Engineer: What surface does the binder cover?

Analyst: A patch of loops and short strands on a ricin B lectin domain-containing protein from Streptomyces, where exposed tryptophan and methionine lie among polar side chains. Every structure and binding outcome here comes from computation, not experiment.

Engineer: The target sequence is: MRTSPTLPVAAAFLTAALALSSASPAQAASALRHKNVRSGYCLGMTSGHTTVSLISCRSNRTAWKAYAGTRVGGRTYYKLKNPASGVCLGVWHSSGAGGAGLAWGHCISTRDHSQLWRLKYIGRSSTYQIVNGHSGLCAGTRGSSTARNTPVVQGHCTTVTGSTRLWKKLSG

The starting minibinder, 77 residues long, is: MAKVLKLSEEVKKELKEAIKKNRAVTVKIDGKEYSFEPAKSAAKSNGGVRKGYNPEENKKALAVLFDDGEVMVIVEE

What does V71I do to this binder?

Analyst: It brings a large predicted gain and becomes the current lead. Neither valine nor isoleucine at this strand position steadily touches the target, and binder E76 loses contact with target H106, so the contacts don't explain the gain.

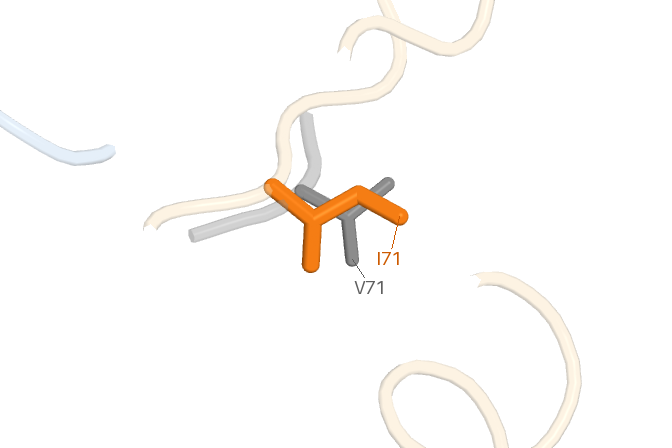
V71I, with no target residue close enough to draw; close-ups show old side chains in gray, new ones in orange and target residues in blue. Only one of the repeated predictions is pictured each time, with dashes for its possible hydrogen bonds; the text goes by what most predictions agree on, which may be fewer bonds.

Engineer: And M1F, at the N-terminus?

Analyst: The modelled interface is essentially unchanged. Methionine grazes target H106, while phenylalanine hydrogen-bonds to it through its own backbone, which needs no aromatic ring. M1 stays.

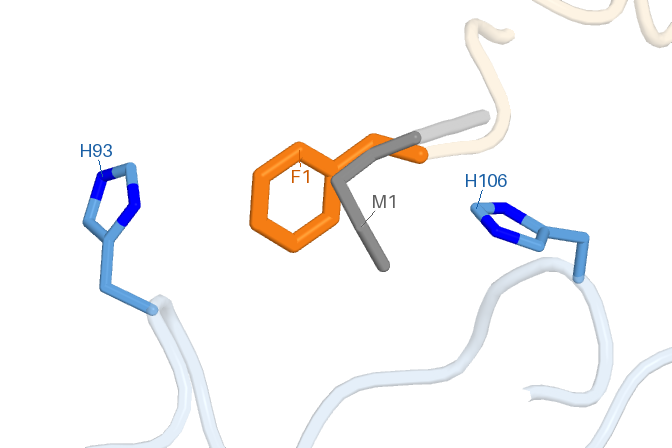
M1F with target H93 and H106.

Engineer: What about V49I?

Analyst: No real change is predicted. Valine on this strand just brushes target A84; the larger isoleucine rests against A84 and S85, but the added contact doesn't earn it a place.

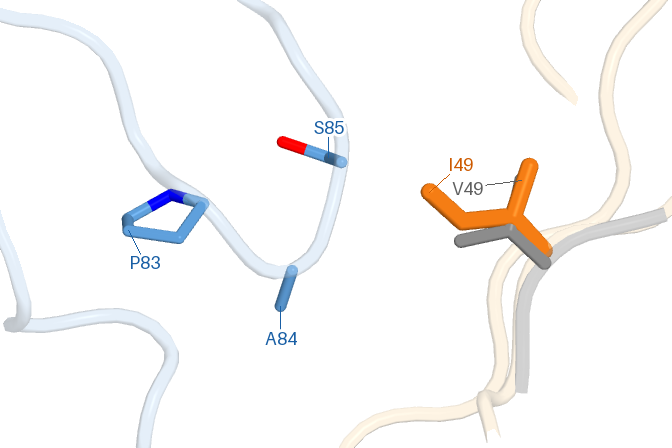
V49I with target P83, A84 and S85.

Engineer: How does V4Y+D68A fare?

Analyst: The modelled interface deteriorates sharply, with no reliable placement of the binder. In the current lead, V4 nestles against target G48 and W104, while D68 hydrogen-bonds to target S59 and forms a salt bridge with R61. Tyrosine may be too bulky, and alanine cannot make those polar bonds, but either mutation could be responsible.

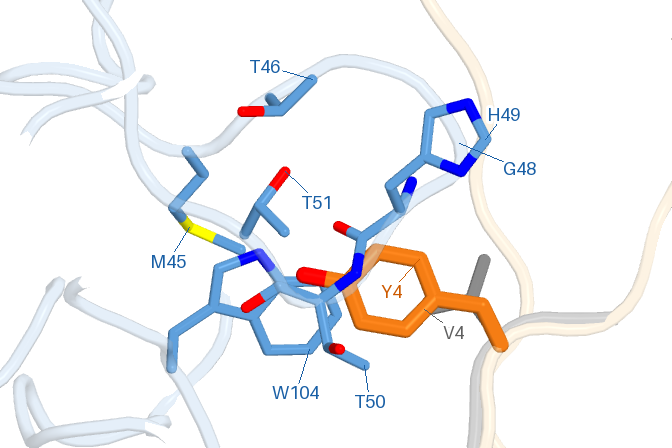
V4Y, laid onto the earlier pose, near target G48, H49 and W104.

Engineer: What happens with F66V?

Analyst: A large predicted loss. The phenylalanine ring projects from a strand to meet target M45, N60, R61, A84 and S85. Valine reaches only R61, and the binder shifts, trading contacts elsewhere. The ring probably fills a space that valine cannot.

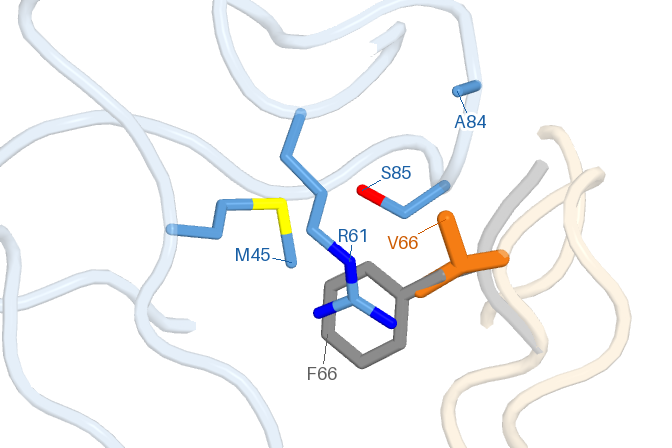
F66V, with the old binder laid onto the new pose, near target M45, R61, A84 and S85.

Engineer: And L62Y, on the same strand?

Analyst: The modelled interface improves, making this mutant the current lead. Leucine hardly reaches target S85, whereas tyrosine hydrogen-bonds to its backbone, plausibly thanks to its length and hydroxyl. Binder A2 also gains contact with target W104, and the backbone of binder V75 bonds to target H106.

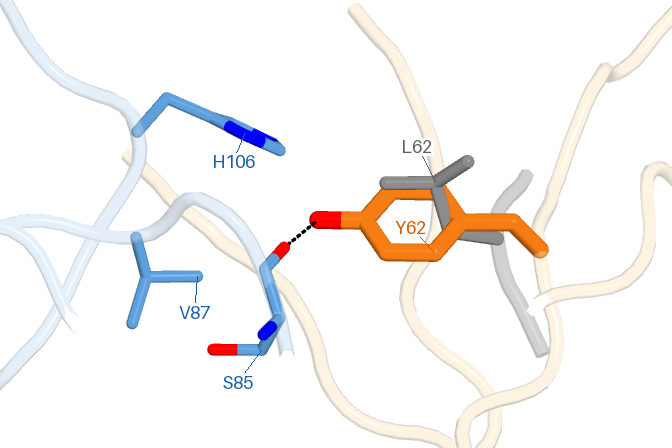
L62Y with target S85, V87 and H106.

Engineer: What comes of Y62L+F66Y?

Analyst: The predicted loss is large, and no dependable pose emerges. Restoring leucine removes the bond to target S85, but the previous lead docks convincingly with leucine there. That points to F66Y: its extra hydroxyl may not fit where phenylalanine sits between target M45, R61 and A84.

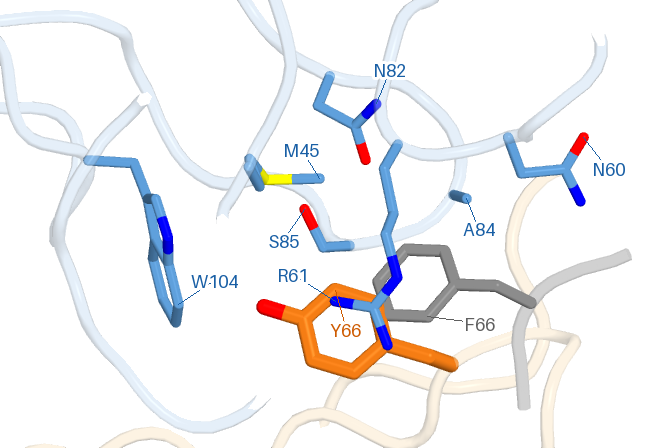
F66Y with target M45, N60, R61, N82, A84, S85 and W104.

Engineer: What about M72D?

Analyst: It makes the modelled interface much worse. Methionine on this strand lies against target M45, S47 and W104. Aspartate instead forms a salt bridge with target R61 and a hydrogen bond to the G48 backbone, while binder Y62 loses its bond. The new polar contacts apparently cannot replace hydrophobic packing.

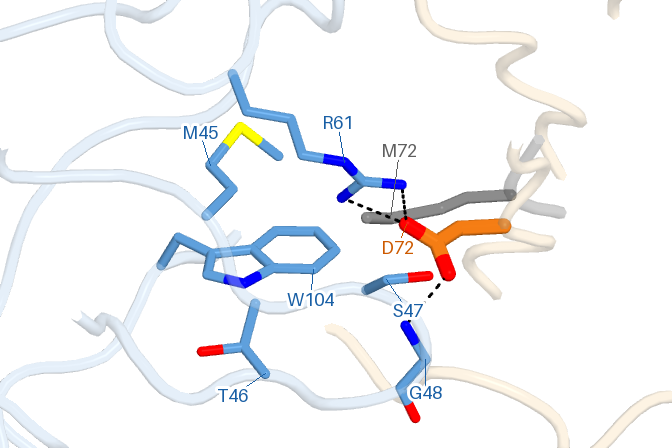
M72D with target M45, S47, G48, R61 and W104.

Engineer: And E77L, at the C-terminus?

Analyst: That gives a predicted loss. Glutamate only skims target H106, and leucine makes no steady contact. The hydrogen bonds from binder Y62 and V75 also disappear, so the effect may be indirect.

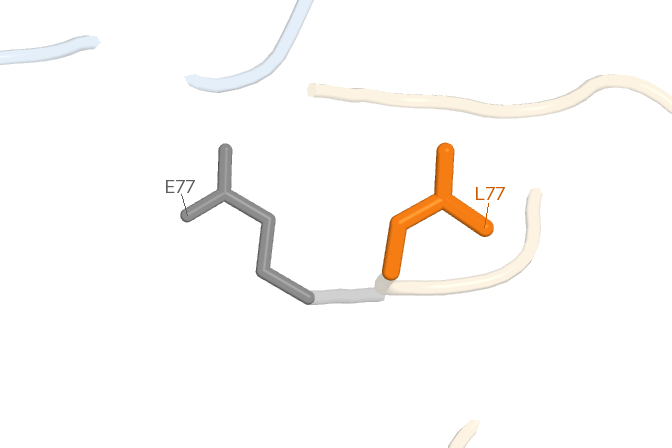
E77L, with the old binder laid onto the new pose and no target residue close enough to draw.

Engineer: How about its neighbor, E76Y?

Analyst: The prediction stays about level. Tyrosine leans on target H106, which glutamate scarcely reaches, but binder A2 loses target W104, G105 and H106. The changes may cancel, and E76 remains.

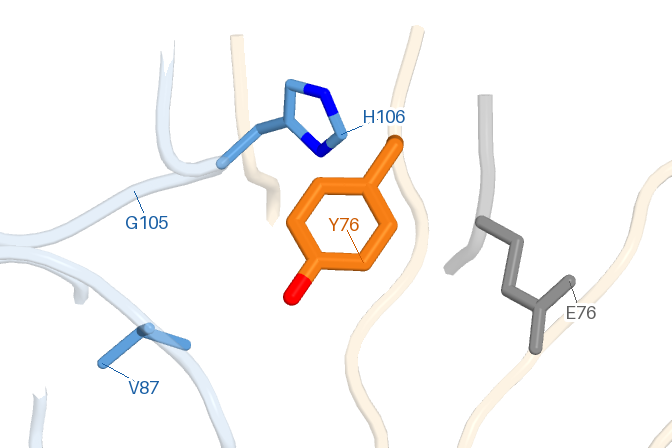
E76Y with target V87, G105 and H106.

Engineer: What does E70L do?

Analyst: The modelled interface deteriorates badly. Leucine on this strand still touches target S47 and R61, but cannot make glutamate's hydrogen bond to S47, and binder Y62 loses its bond too. A carboxylate likely suits a spot between a hydroxyl and a positive charge better.

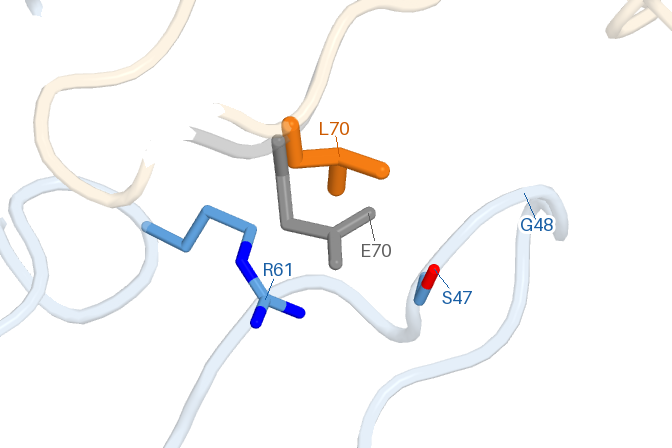
E70L with target S47, G48 and R61.

Engineer: And E56D?

Analyst: Predicted binding holds steady. Neither acid at this loop position makes lasting contact with the target, and the current lead stands.

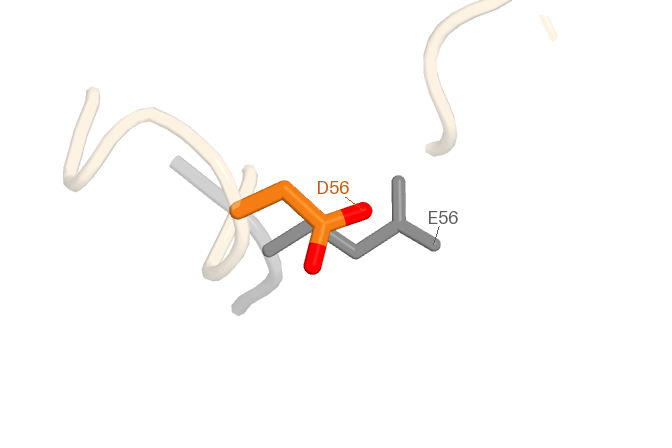
E56D, with no target residue close enough to draw.

Engineer: What about K3M+V75M?

Analyst: The pair yields a predicted gain and is carried forward. K3 has no steady contact, whereas M3 spreads across target T50, W104, G105 and H106, largely taking over from binder A2. M75 keeps valine's backbone bond to H106. A flexible, nonpolar chain beside the target's rings is a plausible explanation, though neither mutation appears alone.

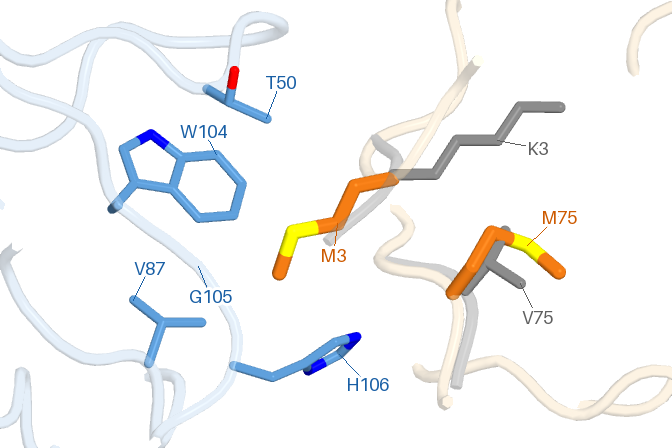
K3M+V75M with target T50, V87, W104, G105 and H106.

Engineer: How does K6Q compare?

Analyst: The modelled interface is no better or worse. Glutamine in this loop hydrogen-bonds to the backbone of target G48, where lysine has no steady partner. An exposed bond may gain little over bonding to water. K6 stays.

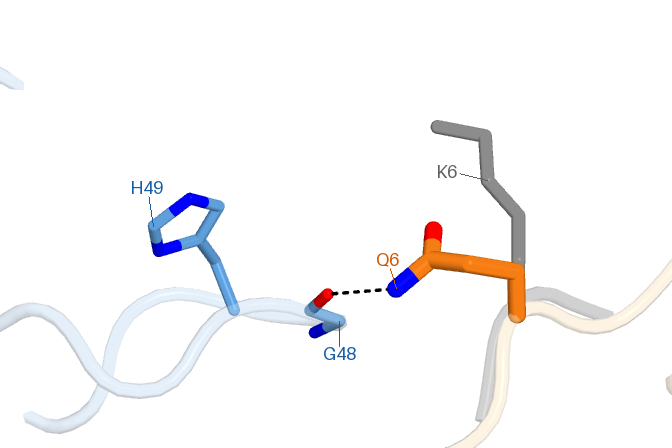
K6Q with target G48 and H49.

Engineer: And D68E+I74V?

Analyst: A large loss is predicted, and the binder shifts. The longer E68 keeps the salt bridge with target R61 but loses S59. The smaller V74 still meets target W104 and adds T50, while binder M3 comes away from T50, W104 and G105. Both substitutions are conservative, and their effects can't be separated.

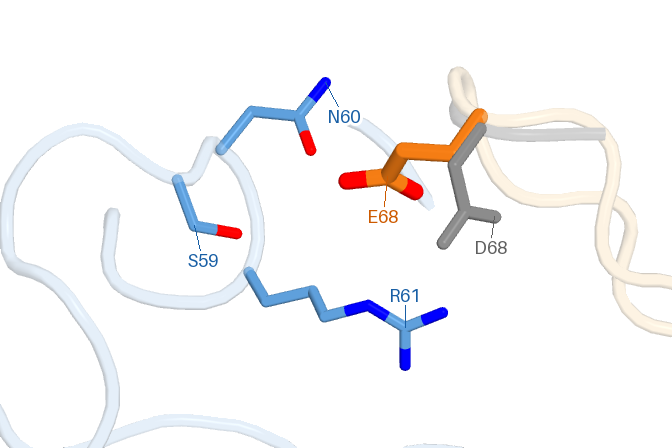
D68E, with the old binder laid onto the new pose, near target S59, N60 and R61.

Engineer: What happens with D67P?

Analyst: The modelled interface deteriorates greatly, and the binder docks differently. Aspartate in this loop touches target S59 and hydrogen-bonds with N60, using the backbones of both partners. Proline touches target N60, R61 and A84 without those bonds. It lacks both a backbone NH and a carboxylate, which probably explains the loss.

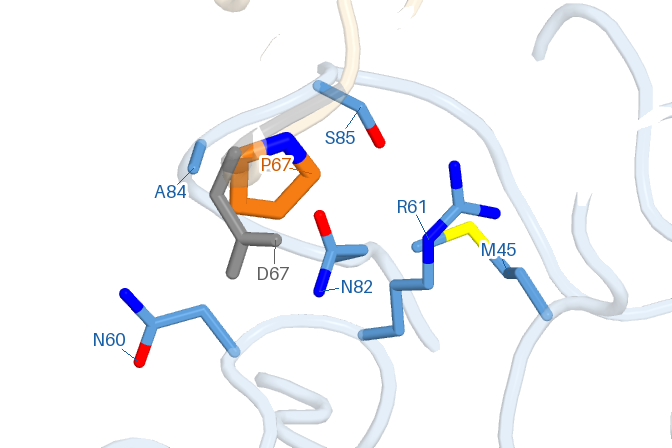
D67P, with the old binder laid onto the new pose, near target N60, R61 and A84.

Engineer: Which design comes out best overall?

Analyst: The one carrying K3M+L62Y+V71I+V75M, with a confidently modelled interface and a large predicted gain over the start: MAMVLKLSEEVKKELKEAIKKNRAVTVKIDGKEYSFEPAKSAAKSNGGVRKGYNPEENKKAYAVLFDDGEIMVIMEE

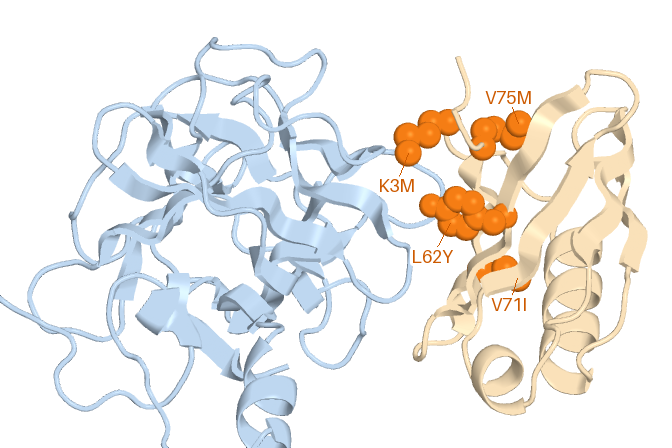
The final complex, with the target pale blue, the binder pale orange and side chains that differ from the start as orange spheres.

Engineer: So what does this target want from a binder?

Analyst: The predictions favor nonpolar packing alongside precise polar bonds. Binder F66 covers the area around target M45 and A84, and M72 spans target M45 and W104. Binder M3, V4 and I74 also gather around W104, though their individual contributions are unresolved.

On the polar side, they favor binder D67 bonding with target N60, E70 with target S47, and Y62 with the target's S85 backbone. Binder D68 pairs with target S59 and R61, but changes only alongside other mutations. Isoleucine is preferred at binder position 71, despite having no steady target contact.

They argue against shrinking or hydroxylating binder F66, aspartate at 72, proline at 67, and leucine at 70 or 77. Extra contacts at the rim do not by themselves bring a predicted gain.